The target is a bacterial DksA C4-type domain-containing protein.

Target sequence: MDPRASTDARRALLDAKLTELALFAKELCPAAAVEASAIQYEDEDGRVEMFPPQGVSDEEEDRIEMALAERAAQIFEKTGLYIVCAVLDPAAR

Starting antibody Fv, numbered sequentially along each chain: VH: QVQLVQSGAEVKKPGASVKVSCKASGYKSPLYMIHWVRQAPGQGLEWMGRIYPEGRKMKYAPRLQDRVTMTRDTSTSTVYMELSSLRSEDTAVYYCASNFGALGYWGQGTTVTVSS VL: DVVMTQSPLSLPVTLGQPASISCKSSQSLKDSGGYSGFNWFQQRPGQSPRRLIYQVSYRSPGVPDRFSGSGSGTDFTLKISRVEAEDVGVYYCLQIGWKEDLFGQGTRLEIK

The two are predicted to dock like this:
């Protein structure tokens, strides 16, 4: 098998899963800005960052962050792709 | 095959502090939300708190918030829980657990014994 | 304050028979966005706890399909369709909350 073909397939899978998480983040908080990246800073394969709008309560942010973590863990179990999800202060953009 | 490995058992006197470590080991050093849970002998599970990814946000059980501190060392993929002003009632097995979804990883537990 | 009540606290069951464990929360969970912070754990004698069910009804990897979770609002149930010998242990529910997470008191399942 061509090693480049295997690498291309993994990148396509990563892109699909980043898109899945970003769409899920938008479902959880439609007014949030969401950014997905395959740029590695540590040992993760990718990141999804969500910036909730003004007025989202601490309770709702915690619930959203837990839901994102659960979906990312399902992806890791099925694919081995480690995607970090974080809910961040809009000012930190 | 992520595993959470905790530091060894501790024996402490009342009034002292204990610091328990929890390290992710295996293929990747993930940035997980880590919970700490303790279990006194013969008792149920008591949630102590959690430390969020990025290491800057923590949430502590109200009953313990004045005595517990959780920190993260991202360079070593290690989370720490420190409990101060120990009492005999703090004798328990202390667990770290990842809330990273369906994986549901728990550490092996760290026995802390507080005795006069 | 949120109170989590788990019942029964002791559950003797005949091998091969079903078992049911209930948890009731004094405060309703939100079901917005397809997530819920309600989980079930098993602790076998001498072992660390193991997550069985997350988000009310999803089984963790490696958990047999004889385990199922259900519920909404304030009432949640863990069911075991056919109890096996390795199911002996203590079962805990957990509600994830914004101020704190709360475990139920535990249900000791034993084979009678």
């Amino acid at each position: 098998m061509d090693p480049r073909a295997s690498t291309d397939a993994r990148r396509a899978l990563l892109d699909a899963k980043l898109t899945e998480l970003a769409l899920f983040a938008k479902e959880l908080c439609p007014a949030a800005a969401v950014e997905a990246s395959a740029i590695q800073y540590e040992d993760e394969d990718g990141r999804v960052e969500m910036f909730p709008p003004q007025g989202v309560s601490d309770e709702e942010e915690d619930r959203i962050e837990m839901a994102l973590a659960e979906r990312a863990a399902q992806i890791f179990e099925k694919t081995g792709l480690y995607i970090v999800c974080a809910v961040l202060d809009p000012a930190a953009r | 095959q992520v595993q959470l490995v905790q530091s060894g058992a501790e024996v402490k006197k009342p009034g002292a502090s204990v610091k328990v470590s929890c390290k992710a080991s295996g293929y990747k050093s993930p940035l997980y939300m880590i919970h700490w849970v303790r279990q006194a002998p013969g008792q149920g599970l008591e949630w102590m708190g959690r430390i969020y990814p990025e290491g800057r946000k923590m949430k502590y059980a109200p009953r313990l918030q004045d005595r517990v501190t959780m920190t993260r060392d991202t360079s070593t993929s290690t989370v720490y829980m420190e409990l101060s002003s120990l009492r005999s009632e703090d004798t328990a097995v202390y667990y770290c657990a990842s809330n990273f979804g369906a994986l549901g990883y728990w550490g092996q537990g760290t026995t802390v014994t507080v005795s006069s | 304050d949120v109170v989590m009540t788990q019942s029964p606290l002791s559950l003797p069951v005949t091998l091969g028979q079903p078992a049911s464990i209930s948890c009731k929360s004094s405060q309703s969970l939100k079901d917005s966005g397809g997530y819920s912070g309600f989980n079930w754990f098993q602790q076998r004698p001498g072992q660390s706890p193991r997550r069985l069910i997350y988000q009310v009804s999803y089984r963790s990897p490696g958990v047999p399909d004889r385990f199922s979770g259900s519920g909404s609002g304030t009432d949640f149930t863990l069911k075991i369709s056919r109890v096996e010998a390795e199911d002996v242990g203590v079962y805990y529910c957990l509600q994830i909350g914004w101020k704190e997470d709360l475990f139920g008191q535990g249900t000791r399942l034993e084979i009678k």

All structures and outcomes here are computed predictions, not experimental measurements.

## Variant 1

Heavy-chain Y32E replaces a tyrosine that packs against target Tyr82. Owing to this mutation, the complex is predicted to strengthen, and the variant becomes the template. Glu32 only grazes Tyr82, so the contacts do not explain the gain.

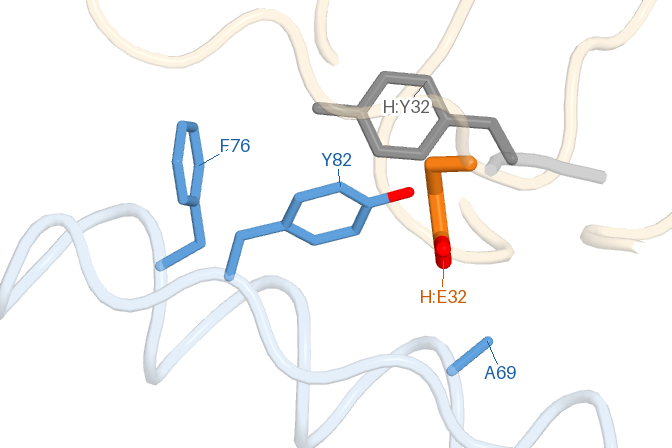
Heavy-chain Y32E near target Ala69, Phe76 and Tyr82, with the old side chain gray, the new one orange and the target blue. In every panel, a dashed line is a polar contact in that particular model; the text counts only contacts that most of the models share.

## Variant 2

Heavy-chain E54N alters a salt-bridge partner of target Arg47, while light-chain S32T and G33A change residues beside target Arg63. Against the target, this variant is predicted to perform worse than the template. Thr32 keeps its contact and Ala33 reaches target Leu28, but neutral Asn54 loses the salt bridge, a plausible cost.

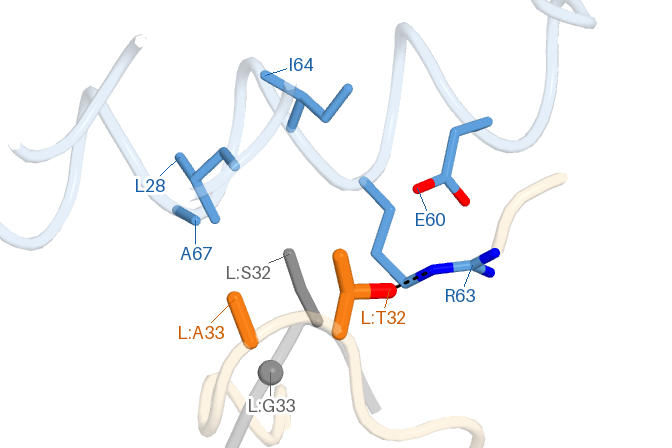
Light-chain S32T and G33A near target Leu28 and Arg63.

## Variant 3

Heavy-chain Y52F, G55S and K57R all fall in CDR-H2. Tyr52 hydrogen-bonds to target Asp62 and touches Glu65, Gly55 has no stable partner, and Lys57 pairs with Glu65. With these mutations, the binder appears in the model to bind more tightly, and all are kept.

The pose shifts. Phe52 lies against target Glu65, Met66 and Ala69, and Ser55 hydrogen-bonds to Glu65. Arg57 forms salt bridges with Glu61 and Glu65 and reaches the Val87 backbone. Its broad guanidinium group probably suits this acidic helix, though the three contributions cannot be separated.

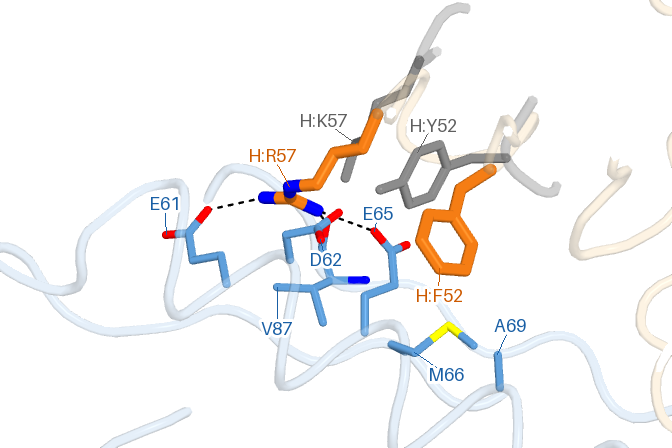
Heavy-chain K57R and Y52F near target Glu61, Glu65, Met66 and Val87.

## Variant 4

Heavy-chain G26D, E32Y and M33L follow. Gly26 skims target Asp43, Glu32 now contacts target Ala69 and Cys85, and Met33 rests on target Met66. The combination strengthens predicted binding and becomes the template.

The pose moves again. Asp26 has no stable partner, and Leu33 keeps the Met66 contact. The restored Tyr32 nestles among target Ala69, Ala72, Ala73, Tyr82, Ile83 and Cys85, hydrogen-bonding to the Ile83 backbone. This largely nonpolar site seems to suit tyrosine better than in the starting pose, so a residue rejected once can merit another try.

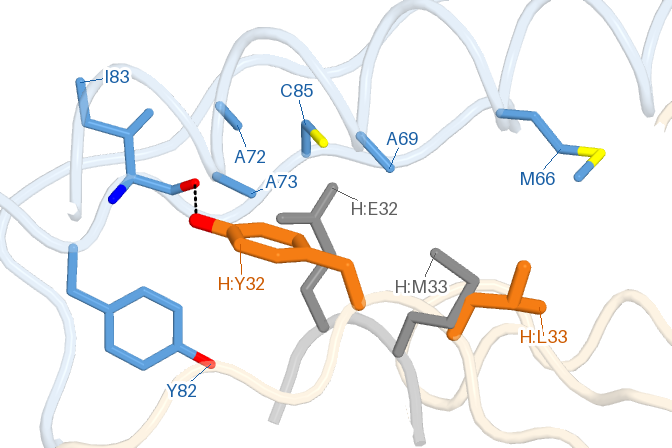
Heavy-chain E32Y and M33L near target Met66, Ala69, Tyr82 and Ile83.

## Variant 5

Heavy-chain Y32H changes that tyrosine, while S55Y and G101V replace residues that hydrogen-bond to target Glu65 and Glu70, the glycine through its backbone. This variant looks like a large step backward in the prediction. No reliable pose emerges, so crowding at positions 55 and 101 or a poorer fit at 32 remain guesses.

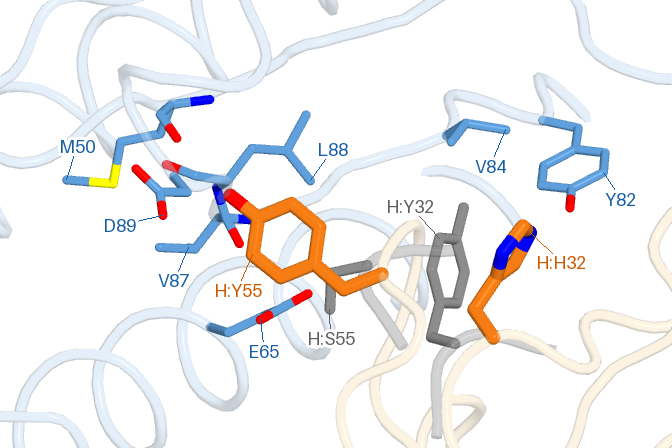
Heavy-chain Y32H and S55Y, overlaid on the template pose near target Glu65, Tyr82 and Val87.

## Variant 6

Heavy-chain F52W enlarges the ring on target Glu65 and Met66. Light-chain G33E alters a glycine grazing target Phe24 and Leu28, and light-chain Y35H a tyrosine on target Met66, Ala67 and Glu70. The variant is expected to bind much less tightly than the template.

Trp52 adds a contact with target Asp62, but His35 has no lasting partner and Glu33 only brushes target Arg63. Heavy-chain Arg57 also loses its bond to target Val87. Lost light-chain packing and a crowded CDR-H2 may both contribute.

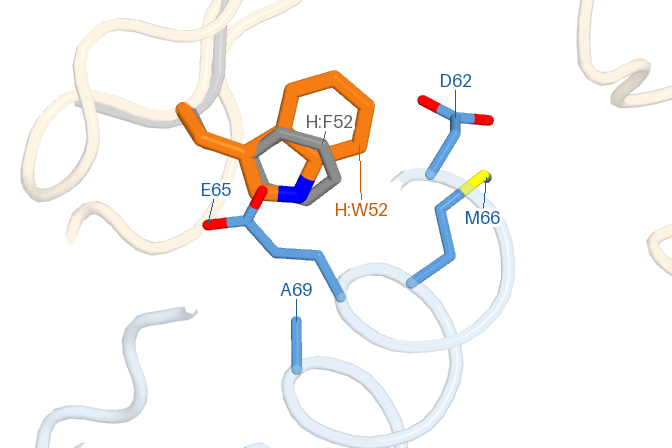
Heavy-chain F52W near target Asp62, Glu65 and Met66.

## Variant 7

Heavy-chain F52A and F100Y change two rings that touch target Met66, with Phe100 also covering Ala69 and Glu70. Light-chain K30Y replaces a lysine against target Arg63. Owing to these mutations, the modelled complex weakens sharply. The pose is too uncertain to read, although alanine would presumably leave a gap where Phe52 sat.

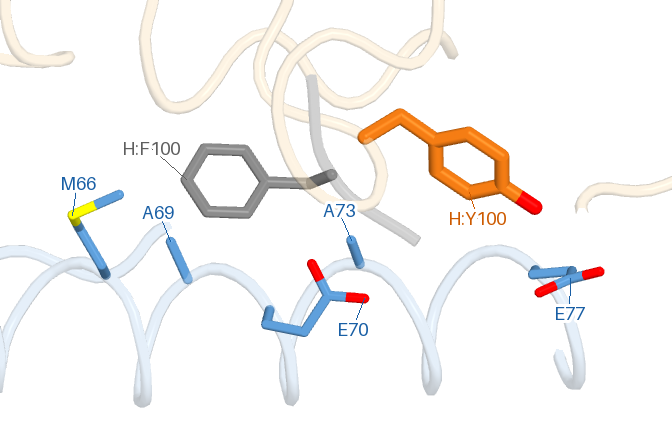
Heavy-chain F100Y, overlaid on the template pose near target Met66, Ala69 and Glu70.

## Variant 8

Heavy-chain F52N removes the ring on target Glu65 and Met66, and heavy-chain E54A the glutamate touching target Arg47, Val84 and Ala86. Light-chain S32T sits by target Arg63. The variant performs worse than the template in the prediction.

Asn52 hydrogen-bonds to target Glu65 and the Cys85 backbone, Ala54 keeps only Val84, and Thr32 barely reaches Arg63. The new hydrogen bonds apparently cannot replace the lost packing and salt bridge.

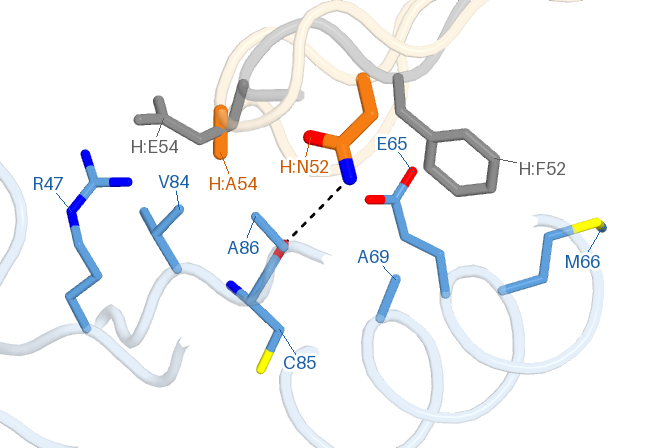
Heavy-chain E54A and F52N near target Arg47, Glu65 and Cys85.

## Variant 9

Heavy-chain L33I, F100I and G101R change residues along the target helix: Leu33 on Met66, Phe100 on Met66, Ala69 and Glu70, and Gly101 bonded to Glu70. With these mutations, predicted binding is less tight. Ile33 adds target Ala69, but Ile100 and Arg101 instead touch target Phe76 and Glu77, suggesting that CDR-H3 has slipped from its seat.

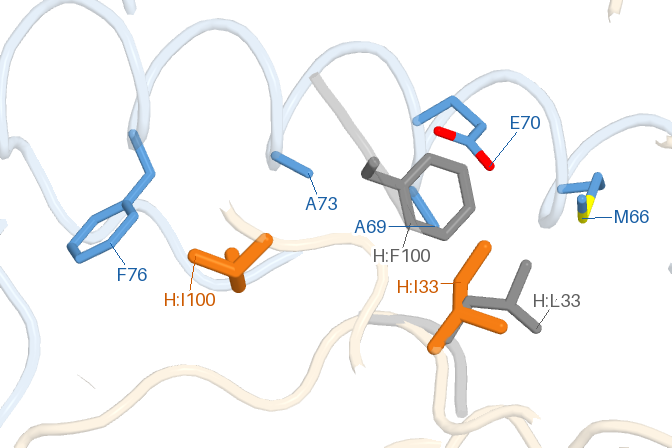
Heavy-chain F100I and L33I near target Met66, Ala69 and Phe76, with the template overlaid on the new pose.

## Variant 10

Heavy-chain Y27F and F52L replace a tyrosine on target Asp43 and the phenylalanine on target Glu65 and Met66. The pair greatly weakens predicted binding. Phe27 only grazes Asp43, and Leu52 loses Met66. Hydrophobicity alone may be insufficient at position 52, though Y27F could share the blame.

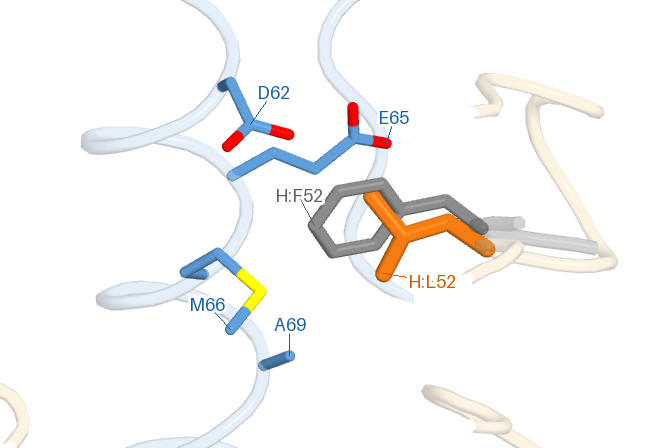
Heavy-chain F52L near target Glu65 and Met66.

## Variant 11

Heavy-chain S29I changes a serine skimming target Tyr82, while S55G and G101S alter the hydrogen-bond partners of target Glu65 and Glu70. As modelled, this looks like a major step backward. Ile29 brushes target Phe76, Gly55 contacts nothing consistently, and Ser101 packs on target Glu70 and Gln74. Both hydrogen bonds disappear, as does the one from heavy-chain Arg57 to target Val87, which may explain the drop.

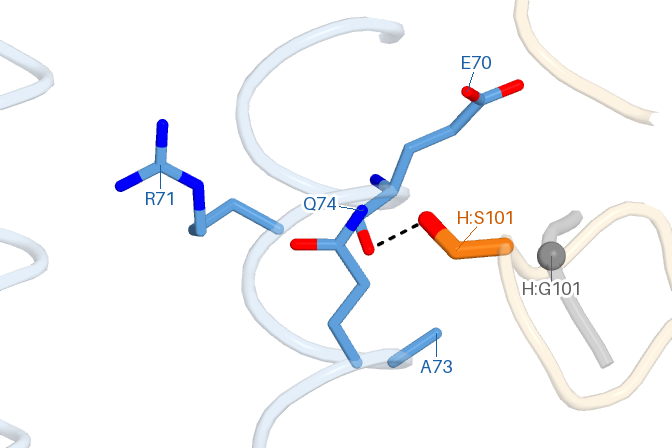
Heavy-chain G101S near target Glu70 and Gln74.

## Variant 12

Heavy-chain M58T changes a residue with no stable target contact, and light-chain S32T one resting on target Arg63. The variant is expected to bind more tightly and becomes the template. Thr58 also lacks a partner and Thr32 barely meets Arg63, so any benefit is probably indirect.

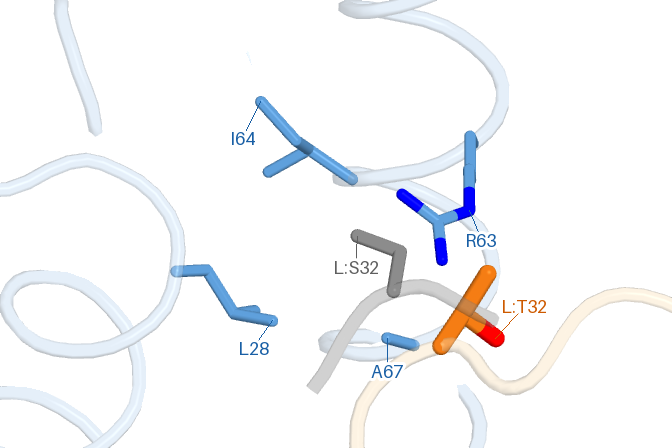
Light-chain S32T near target Leu28, Arg63 and Ala67.

## Variant 13

Heavy-chain N99T alters a residue without a steady partner, and light-chain T32S reverts the threonine grazing target Arg63. The predicted complex holds about as well as before, so the template stays. Thr99 has no partner either, and Ser32 makes only glancing contacts, consistent with both being peripheral.

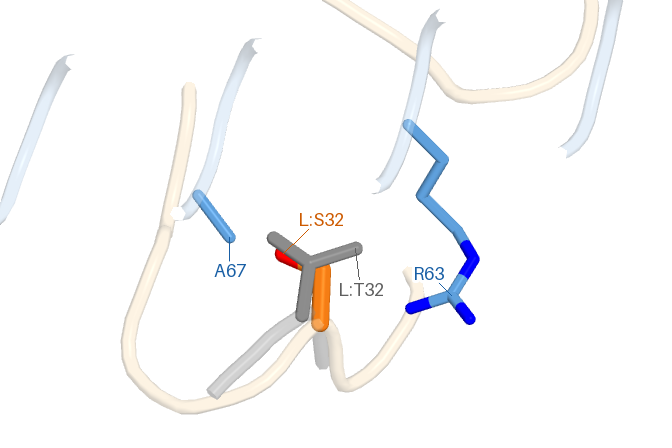
Light-chain T32S near target Arg63 and Ala67.

## Variant 14

Light-chain T32S is now tested alone, again at the fringe of target Arg63. The variant is predicted to perform on par with the template, which is retained. Ser32 makes no lasting contact. Since this reversion costs little, heavy-chain M58T is the likelier source of the gain in variant 12.

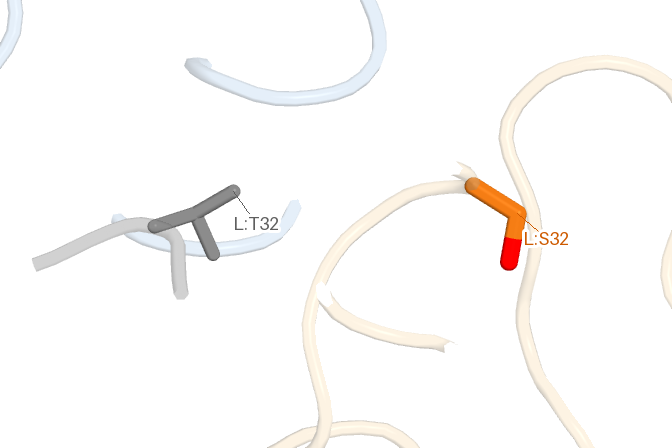
Light-chain T32S, with the template overlaid on the new pose and no target residue close enough to draw.

## Variant 15

Light-chain W98Y shrinks a ring lying against target Arg63. With this mutation, the modelled binder appears to bind about as tightly, and the template stands. Tyr98 only skims target Glu59 and Arg63, so close packing here seems dispensable.

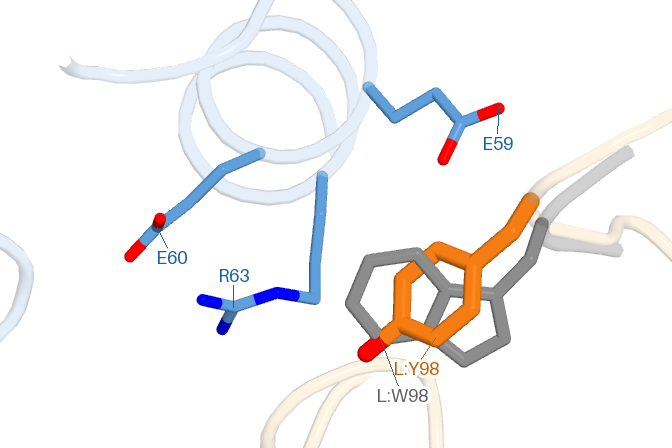
Light-chain W98Y near target Glu59 and Arg63.

## Variant 16

Heavy-chain S29A changes a serine now without a stable partner, and heavy-chain F52I the ring on target Glu65 and Met66. Together they weaken predicted binding severely. Ala29 gains no contact, while Ile52 loses Met66, as leucine did. Neighbouring heavy-chain Tyr32 and Arg57 shed contacts too, suggesting that the ring helps seat both loops.

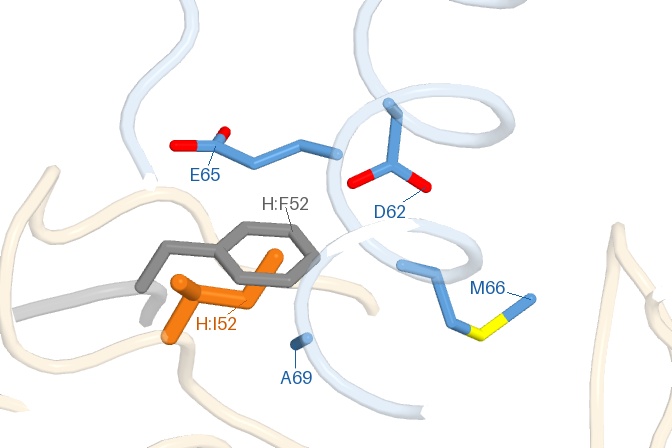
Heavy-chain F52I near target Glu65 and Met66.

## Variant 17

Heavy-chain F100Y alone adds a hydroxyl to the ring on target Met66, Ala69 and Glu70. The prediction makes this a step backward, and the mutation is dropped.

The pose shifts, and Tyr100 moves to target Ala73 and Tyr82, hydrogen-bonding to the Ile83 backbone. Heavy-chain Tyr32 loses its packing on Ala73 and Tyr82. The two tyrosines seem to compete for one site, so a new hydrogen bond need not be a net gain.

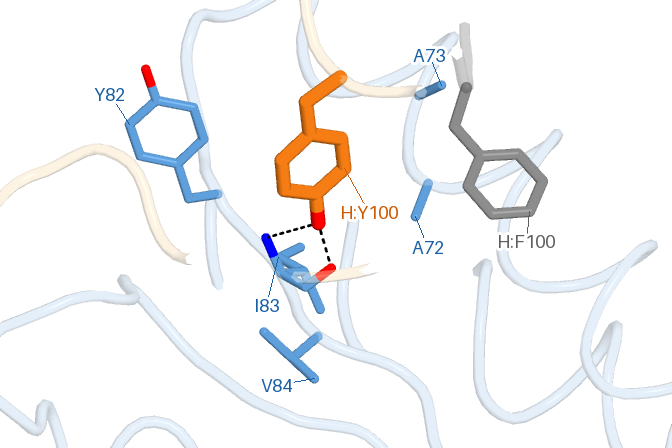
Heavy-chain F100Y near target Ala73, Tyr82 and Ile83, with the template overlaid on the new pose.

## The resulting design

Variant 12 is the best overall, with a confidently modelled interface and predicted binding far better than the start. It carries heavy-chain G26D, M33L, Y52F, G55S, K57R and M58T, plus light-chain S32T.

Final sequence: VH: QVQLVQSGAEVKKPGASVKVSCKASDYKSPLYLIHWVRQAPGQGLEWMGRIFPESRRTKYAPRLQDRVTMTRDTSTSTVYMELSSLRSEDTAVYYCASNFGALGYWGQGTTVTVSS VL: DVVMTQSPLSLPVTLGQPASISCKSSQSLKDTGGYSGFNWFQQRPGQSPRRLIYQVSYRSPGVPDRFSGSGSGTDFTLKISRVEAEDVGVYYCLQIGWKEDLFGQGTRLEIK

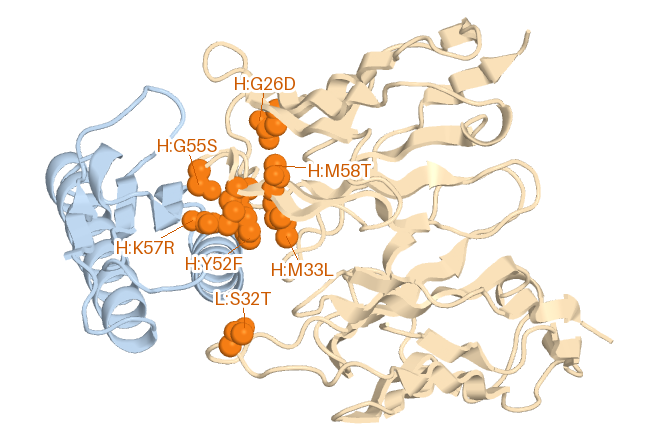
The final complex, with the target pale blue, the binder pale orange and side chains that differ from the start as orange spheres.

## What the target wants

The predictions favor nonpolar packing around target Met66, supplied by heavy-chain Leu33, Phe52 and Phe100 and light-chain Tyr35 and Ile96. Beside this cluster, heavy-chain Tyr32 fills the site between the target helix and Tyr82, Ile83 and Cys85.

Around that core, they favor complementary charges and small hydrogen-bonding residues. Heavy-chain Arg50, Arg57 and Lys59 meet the acidic target patch of Glu61, Asp62 and Glu65. Heavy-chain Glu54 pairs with target Arg47, Ser55 bonds to target Glu65, and the Gly101 backbone to target Glu70.

Avoid tyrosine at heavy-chain 100, which is predicted to hurt on its own. Every variant replacing heavy-chain Phe52, Glu54, Ser55 or Gly101 also fares worse, although each carries other mutations. Conservative swaps at light-chain 32 and 98 and heavy-chain 99 appear tolerated, with no predicted gain.